# A nanobody against a reverse transcriptase-like protein

A helix lysine is the landmark of this site on a reverse transcriptase-like protein, offering a positive charge beside hydrophobic side chains. Nothing here is measured: every structure and effect is a prediction.

Target: MIEVYIDGASKGNPGPSGAGVFIKGVQPPVQLSVPLGTMSNHEAEYRALLLALKYCIEHNYSTVSFRTDSQLVERALEKEYAKNKIFAPLLDEALQYIKNFDLFFIKWIPSSQNKVADELARKAILQN

Starting nanobody: QVQLVESGGGLVQAGGSLRLSCAASGAGFFALEMTWFRQAPGKEREFVAAVEILFDRTTYLPSVKGRFTISRDNAKNTVYLQMSSLKPEDTAVYYCGGLYISTTGPDSLTRYWGQGTQVTVSS

A model of the two together, with the target as the first chain:
Amino acid sequence: MIEVYIDGASKGNPGPSGAGVFIKGVQPPVQLSVPLGTMSNHEAEYRALLLALKYCIEHNYSTVSFRTDSQLVERALEKEYAKNKIFAPLLDEALQYIKNFDLFFIKWIPSSQNKVADELARKAILQN
Amino acid sequence: QVQLVESGGGLVQAGGSLRLSCAASGAGFFALEMTWFRQAPGKEREFVAAVEILFDRTTYLPSVKGRFTISRDNAKNTVYLQMSSLKPEDTAVYYCGGLYISTTGPDSLTRYWGQGTQVTVSS
């Protein structure tokens, strides 16, 4: 099973932001650290999700289990709905990408279990 | 290492169309932004169009907006520039560039350039 860990981080709200993606179950493991520019922490979490989805599609990872420490993102994907005008388009984009997967799972995890993705996201802030 | 190879250039009459391709090859990298530049003889390299991969955002030189379209086929790792309503002023060598990150360790943000493809627009 390919496990995909995602995290978005911001220094300020809004502030310089980064996305971290860590993928296990492939060799070598994938580590992405991508600067996002200025945005809120919640927006950065959605951008980390979108980055990981695009990466998986590009590399034909079609049976995946995503892990996020964002209850906002996890709940929005579970319900397929977001009220916020900023997040709704990001959710819609994610849902369209998810249609390309044979099997897509997402699970909330505590931040203490998401340290690699968190480190990648925080490092990406420095690249802004 | 990423290698970028442009193709699709050639001679075309004014008002005509061409589709340029930029094929990327190389393992262990992910594209963040792909860009087309052009350079006419005796002139500086000029930005033409870009696509930001994560944001799906396109940007165009004002003089080509509405005539040129940048797009990307993620499955083939290929970027296209569809050029329409071509003018003699569009005559140049067209270069593909890309901004990439490494996928296997500490990030390394690196820019790569292709060798270019000639576009010639005759009257």
């Amino acid at each position: 099973m390919i496990e995909v860990y995602i995290d978005g981080a911001s220094k300020g709200n809004p502030g310089p932001s980064g996305a971290g993606v860590f993928i296990k179950g492939v060799q070598p493991p994938v580590q992405l650290s991508v600067p996002l520019g200025t945005m809120s922490n919640h927006e950065a979490e959605y951008r980390a999700l979108l980055l990981a989805l695009k990466y998986c599609i590009e590399h034909n990872y079609s049976t995946v289990s995503f892990r996020t420490d964002s209850q906002l993102v996890e709940r929005a994907l579970e319900k397929e709905y977001a009220k916020n005008k900023i997040f709704a388009p990001l959710l819609d984009e994610a849902l369209q990408y998810i249609k390309n997967f044979d099997l897509f799972f997402i699970k909330w995890i505590p931040s203490s279990q998401n340290k690699v993705a968190d480190e990648l996201a925080r490092k990406a802030i420095l690249q802004n | 290492q990423v290698q970028l190879v442009e193709s699709g250039g050639g001679l075309v009459q004014a008002g005509g169309s061409l589709r340029l391709s930029c094929a990327a090859s190389g393992a262990g990298f992910f594209a963040l932004e792909m860009t087309w530049f052009r350079q006419a003889p005796g002139k500086e390299r000029e930005f033409v169009a870009a696509v930001e991969i994560l944001f799906d955002r396109t940007t165009y030189l004002p003089s080509v907006k509405g005539r040129f379209t940048i797009s990307r086929d993620n499955a083939k790792n290929t970027v296209y520039l569809q050029m329409s309503s071509l003018k003699p002023e569009d005559t140049a060598v067209y270069y593909c560039g890309g901004l990439y990150i490494s996928t296997t360790g500490p990030d390394s943000l690196t820019r790569y350039w292709g060798q270019g493809t000639q576009v010639t627009v005759s009257s």

Numbering runs sequentially along each chain, without an antibody scheme. Swaps always alter the binder, and each design is made from, and compared with, the running best.

## 1. F30Y and I53V

Are F30Y and I53V a gain or a loss for predicted binding? Seemingly a large loss. CDR1's Phe30 rests against target Leu51, Tyr55 and Glu58, while CDR2's Ile53 makes a backbone hydrogen bond to target Lys54. An added hydroxyl may suit that largely oily patch poorly, but no reliable pose emerges.

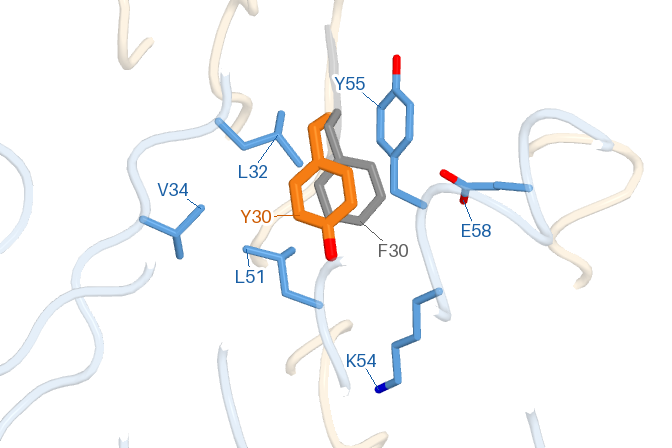
F30Y overlaid on the earlier pose, with the old side chain gray, the new orange, and target residues including Leu51, Tyr55 and Glu58 blue. Here and below, any dashes link polar atoms that lie close in one sampled model; a bond that most other predictions lack is treated as absent in the text.

## 2. L54Q and G105Y

Do L54Q and G105Y make predicted binding less effective? Yes, much less, with no dependable pose. CDR2's Leu54 lies against target Leu51, and CDR3's Gly105 grazes target Gln31. Either glutamine's polarity or tyrosine's bulk could be responsible.

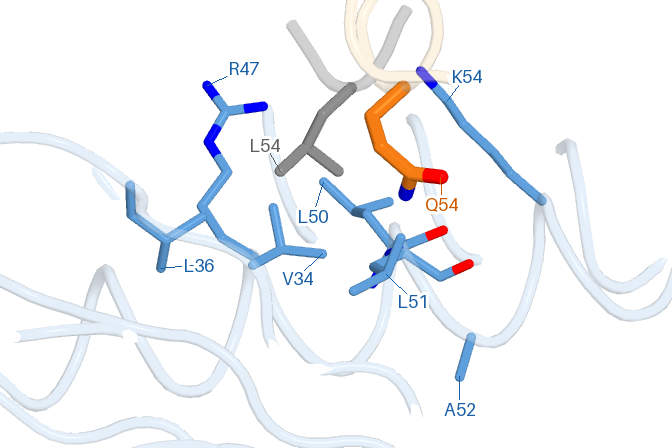
L54Q overlaid on the earlier pose, near target Leu51 and Lys54.

## 3. F30T and L32I

Is the target predicted to be held less tightly after F30T and L32I? Yes, far less, and placement becomes uncertain. Threonine removes the binder's Phe30 ring, while isoleucine reshapes CDR1's Leu32, which meets target Val34.

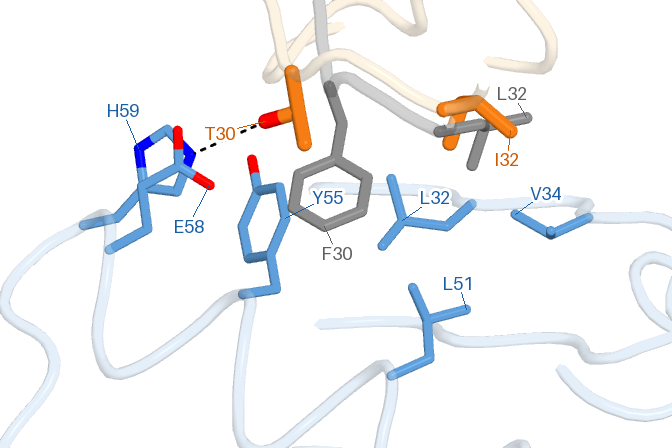
F30T and L32I with target Val34, Leu51 and Tyr55.

## 4. F30M and L54I

Do F30M and L54I help or hurt predicted binding? They hurt greatly, leaving no trustworthy pose. Both replace binder side chains touching target Leu51 with other hydrophobic ones, suggesting that shape matters too.

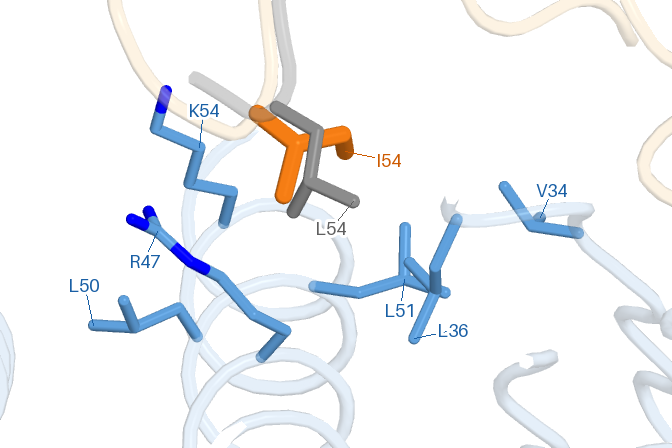
L54I with target Leu51 and Lys54.

## 5. F55D and D56E

Do F55D and D56E weaken predicted binding? Yes, sharply, and the pose is unresolved. In CDR2, Phe55 covers target Leu36, Met39 and Arg47; Asp56 forms a salt bridge with target Lys54 and hydrogen-bonds to Tyr97. Aspartate sacrifices the ring, while glutamate lengthens an acid already near target Glu93.

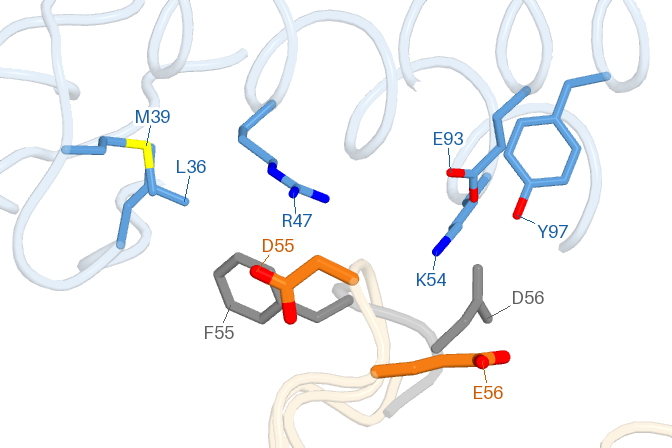
F55D and D56E with target Met39, Arg47, Lys54 and Glu93.

## 6. T103V and S108G

Is the predicted grip looser after T103V and S108G? No, tighter, and this becomes the running best. In CDR3, Val103 keeps threonine's backbone hydrogen bond to target Gln31 and its contacts with target Leu32 and Tyr55, adding target Val30. Trading hydroxyl for methyl may suit these neighbors. Binder position 108 makes no lasting contact either way, though its contribution cannot be excluded.

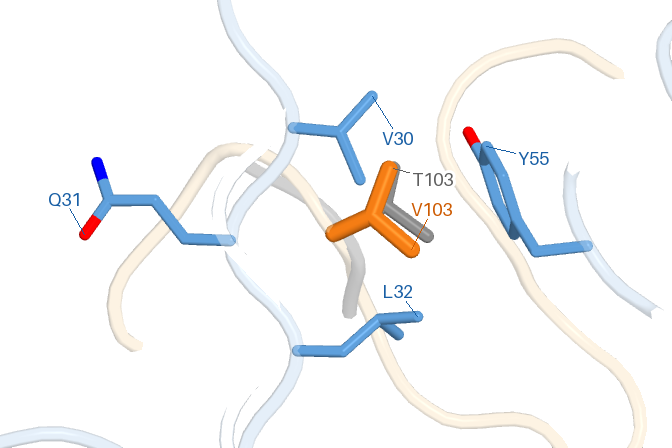
T103V with target Val30, Gln31, Leu32 and Tyr55.

## 7. V103T and L109P

Are V103T and L109P a predicted gain or loss? Seemingly a gain, and both carry forward alongside Gly108. The restored Thr103 gives up target Val30. However, CDR3's Pro109 meets target Pro35 and Gln127, where leucine had no stable contact, and binder Pro106 now reaches target Lys123. Proline may brace the loop favorably.

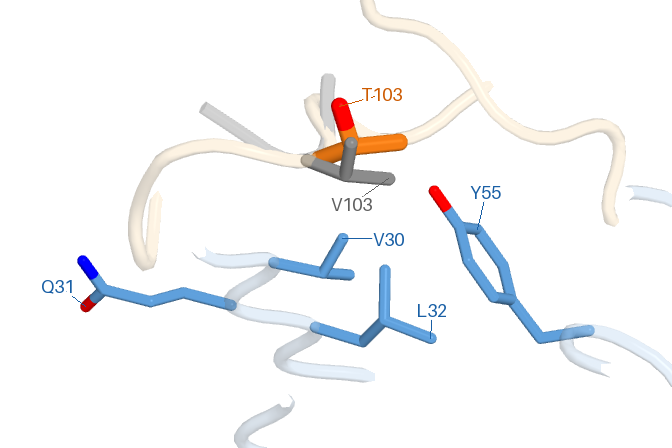
V103T with target Val30, Gln31, Leu32 and Tyr55.

## 8. G28Y and F30Y

Do G28Y and F30Y make predicted binding less effective? Yes, much less, with no credible pose. CDR1's Gly28 has no regular target partner, but tyrosine could restrict the loop that sets Phe30 against target Leu51 and Tyr55.

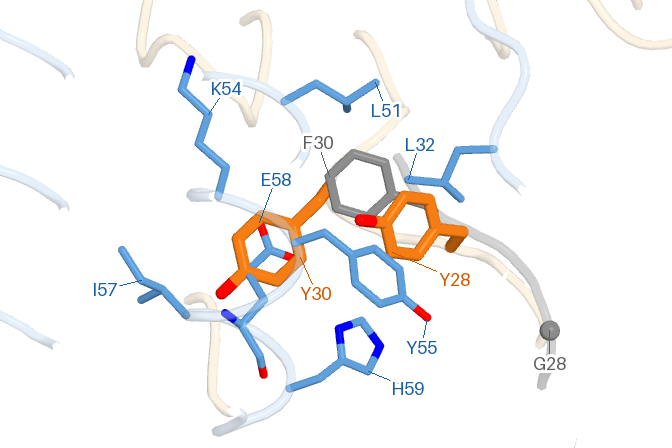
F30Y and G28Y overlaid on the earlier pose, near target Leu51, Tyr55 and Glu58.

## 9. F30Y and T104I

Is the target predicted to be bound less tightly after F30Y and T104I? Yes, far less. The binder shifts, and its Tyr30 leaves target Leu51 and Tyr55, merely brushing Lys54 and Glu58. CDR3's Ile104 settles against target Pro28, which threonine only skimmed, apparently without compensating.

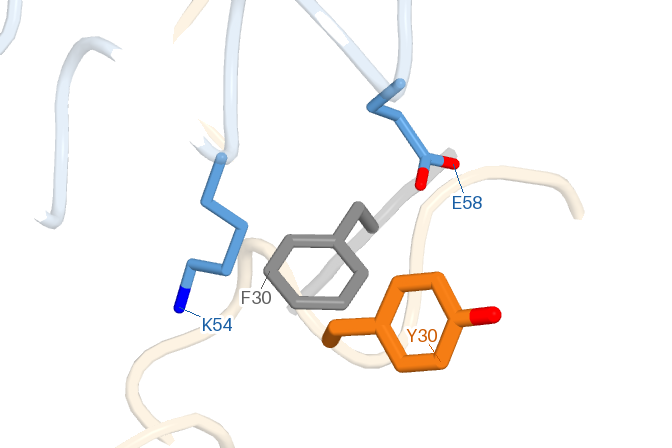
F30Y near target Lys54 and Glu58, with the old binder overlaid on the new pose.

## 10. G28Y and I101V

Do G28Y and I101V bring a predicted gain or loss? A large loss, with no convincing placement. Besides replacing the flexible CDR1 glycine, this design shortens CDR3's Ile101, possibly loosening its fit against target Val34.

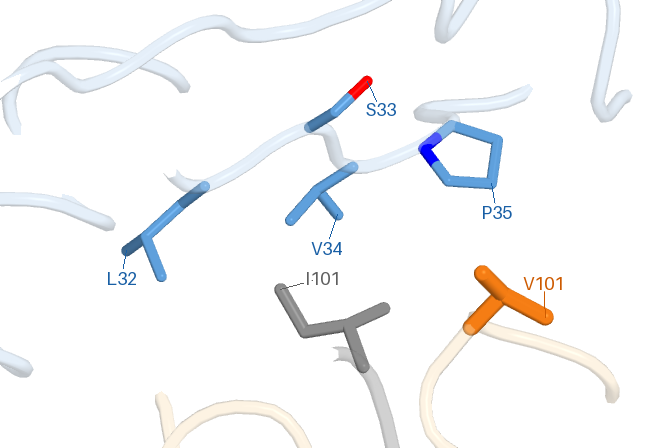
I101V overlaid on the earlier pose, near target Val34.

## 11. E33K and T104I

Do E33K and T104I reduce predicted binding? Yes, severely, and the pose is uncertain. CDR1's Glu33, whose charge is reversed, has no persistent target contact, and binder Thr104 only skims the target, so contacts do not explain this.

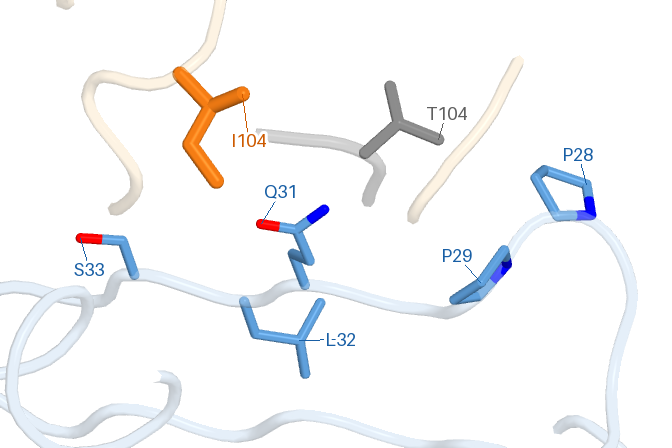
T104I overlaid on the earlier pose, near target Pro28, Pro29 and Gln31.

## 12. G28Y and T104I

Is the modelled hold weaker after G28Y and T104I? Yes, much weaker, with no settled pose. Neither original residue contributes much contact, leaving the cause unclear.

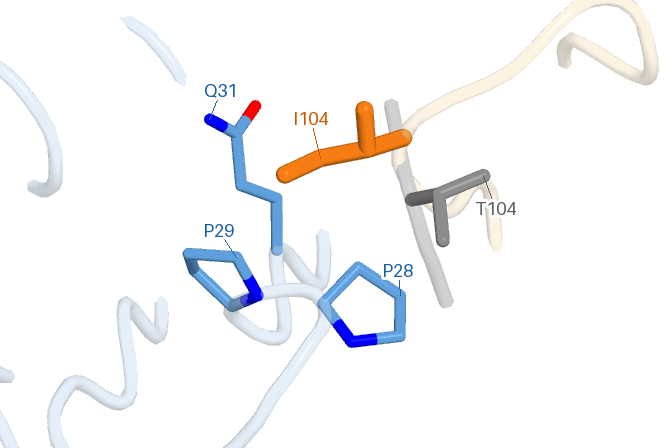
T104I with target Pro28, Pro29 and Gln31.

## 13. F55Q and D56Y

Are F55Q and D56Y a gain or a loss for computed binding? Seemingly a large loss. Binder Gln55 abandons target Met39 and scarcely reaches Arg47. Uncharged Tyr56 forfeits the salt bridge to target Lys54 and the hydrogen bond to Tyr97. A new backbone hydrogen bond from binder Pro106 to target Gln127 appears insufficient to offset this.

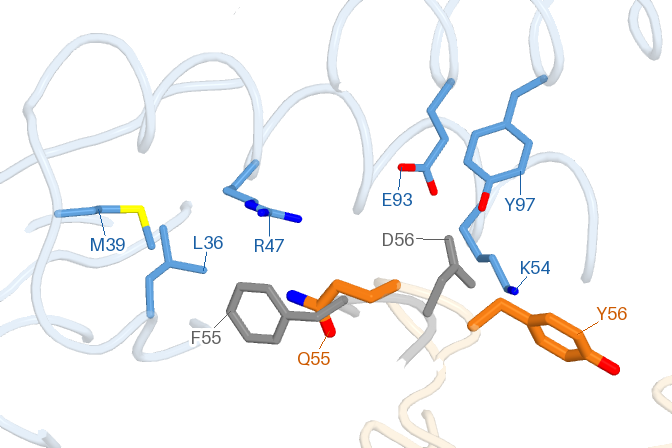
D56Y and F55Q with target Met39, Arg47, Lys54 and Tyr97.

## 14. L54V and F55M

Do L54V and F55M make predicted binding less effective? Yes, much less. Binder Met55 still meets target Met39 and Arg47, but the shorter Val54 loses target Leu51 while gaining a backbone hydrogen bond to Lys54. Binder Pro106 and Pro109 also release target Lys123 and Pro35, respectively, hinting that CDR2's fit affects CDR3.

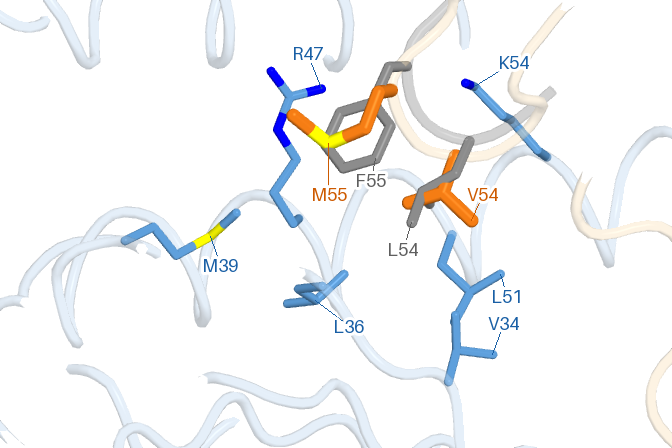
L54V and F55M with target Met39, Arg47, Leu51 and Lys54.

## 15. I53S and L54W

Is the target expected to be held less tightly after I53S and L54W? Yes, far less, without a reliable pose. Serine may support CDR2's backbone bond to target Lys54 poorly, or tryptophan may crowd target Leu51.

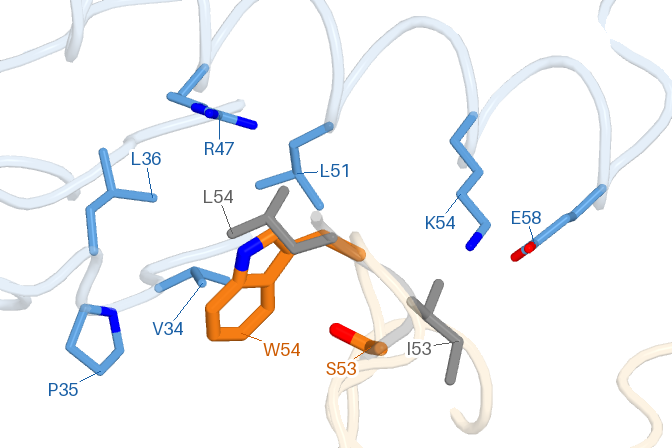
L54W and I53S with target Leu51 and Lys54.

## 16. I53L and T103L

Do I53L and T103L help or hurt predicted binding? They hurt badly, and placement is doubtful. Both original residues branch next to the backbone and make backbone hydrogen bonds, to target Lys54 and Gln31 respectively. Leucine branches farther out and might disturb either.

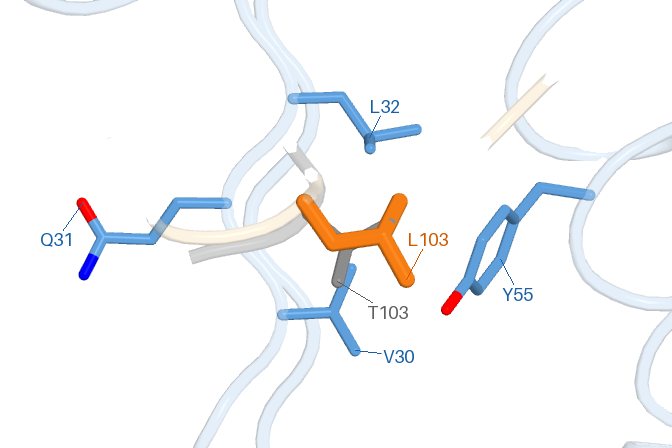
T103L with target Gln31, Leu32 and Tyr55.

## 17. F55Y and G108E

Do F55Y and G108E weaken predicted binding? Yes, greatly. Binder Tyr55 retains target Arg47 and hydrogen-bonds to the backbone of target Leu36, but loses Met39. Binder Glu108 finds no lasting partner, whereas glycine grazed target Gln127. Lost packing or reduced loop freedom could be responsible.

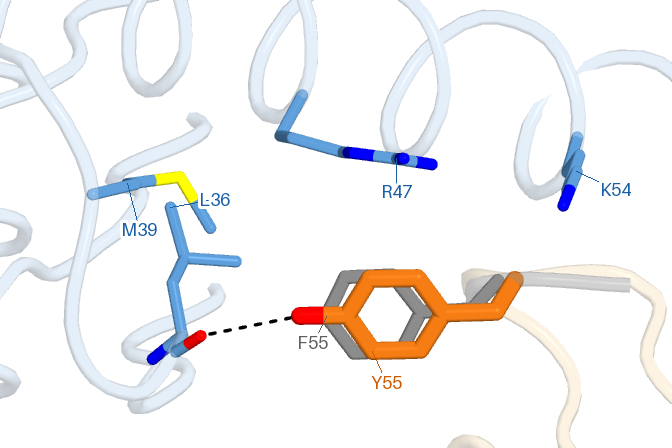
F55Y with target Leu36, Met39 and Arg47.

## What this target wants

Design 7 is the best overall, differing from the start by S108G and L109P.

Final nanobody: QVQLVESGGGLVQAGGSLRLSCAASGAGFFALEMTWFRQAPGKEREFVAAVEILFDRTTYLPSVKGRFTISRDNAKNTVYLQMSSLKPEDTAVYYCGGLYISTTGPDGPTRYWGQGTQVTVSS

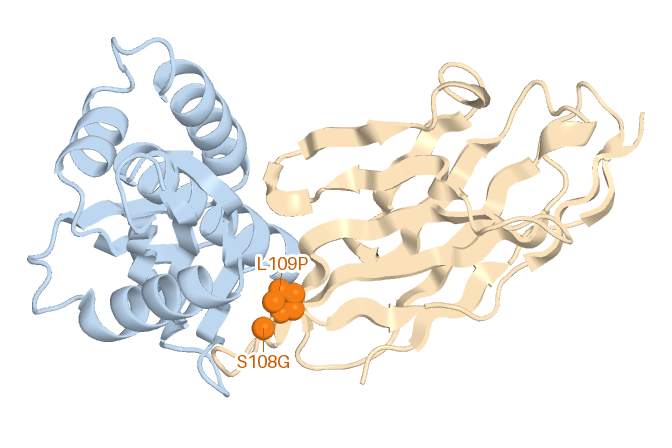
The final complex, with the target pale blue, the binder pale orange and changed side chains as orange spheres.

The predictions favor well-fitted hydrophobic binder side chains: Phe30 and Leu54 on target Leu51, Phe55 on target Met39 and Arg47, and Leu32 and Ile101 on target Val34. Around them, target Lys54 pairs with the acidic Asp56 and the backbone of Ile53, while target Glu58 engages framework Arg72 and Asn74.

In CDR3, they favor a compact threonine or valine at 103, with its backbone bonded to target Gln31, and Gly108 with Pro109, an arrangement that brings the loop against target Pro35, Lys123 and Gln127.

They disfavor designs that replace Phe30 or any of binder residues 53 to 56, even conservatively, and those carrying G28Y or T104I. Because swaps always come in pairs, these warnings apply to the combinations and do not establish any single swap's effect.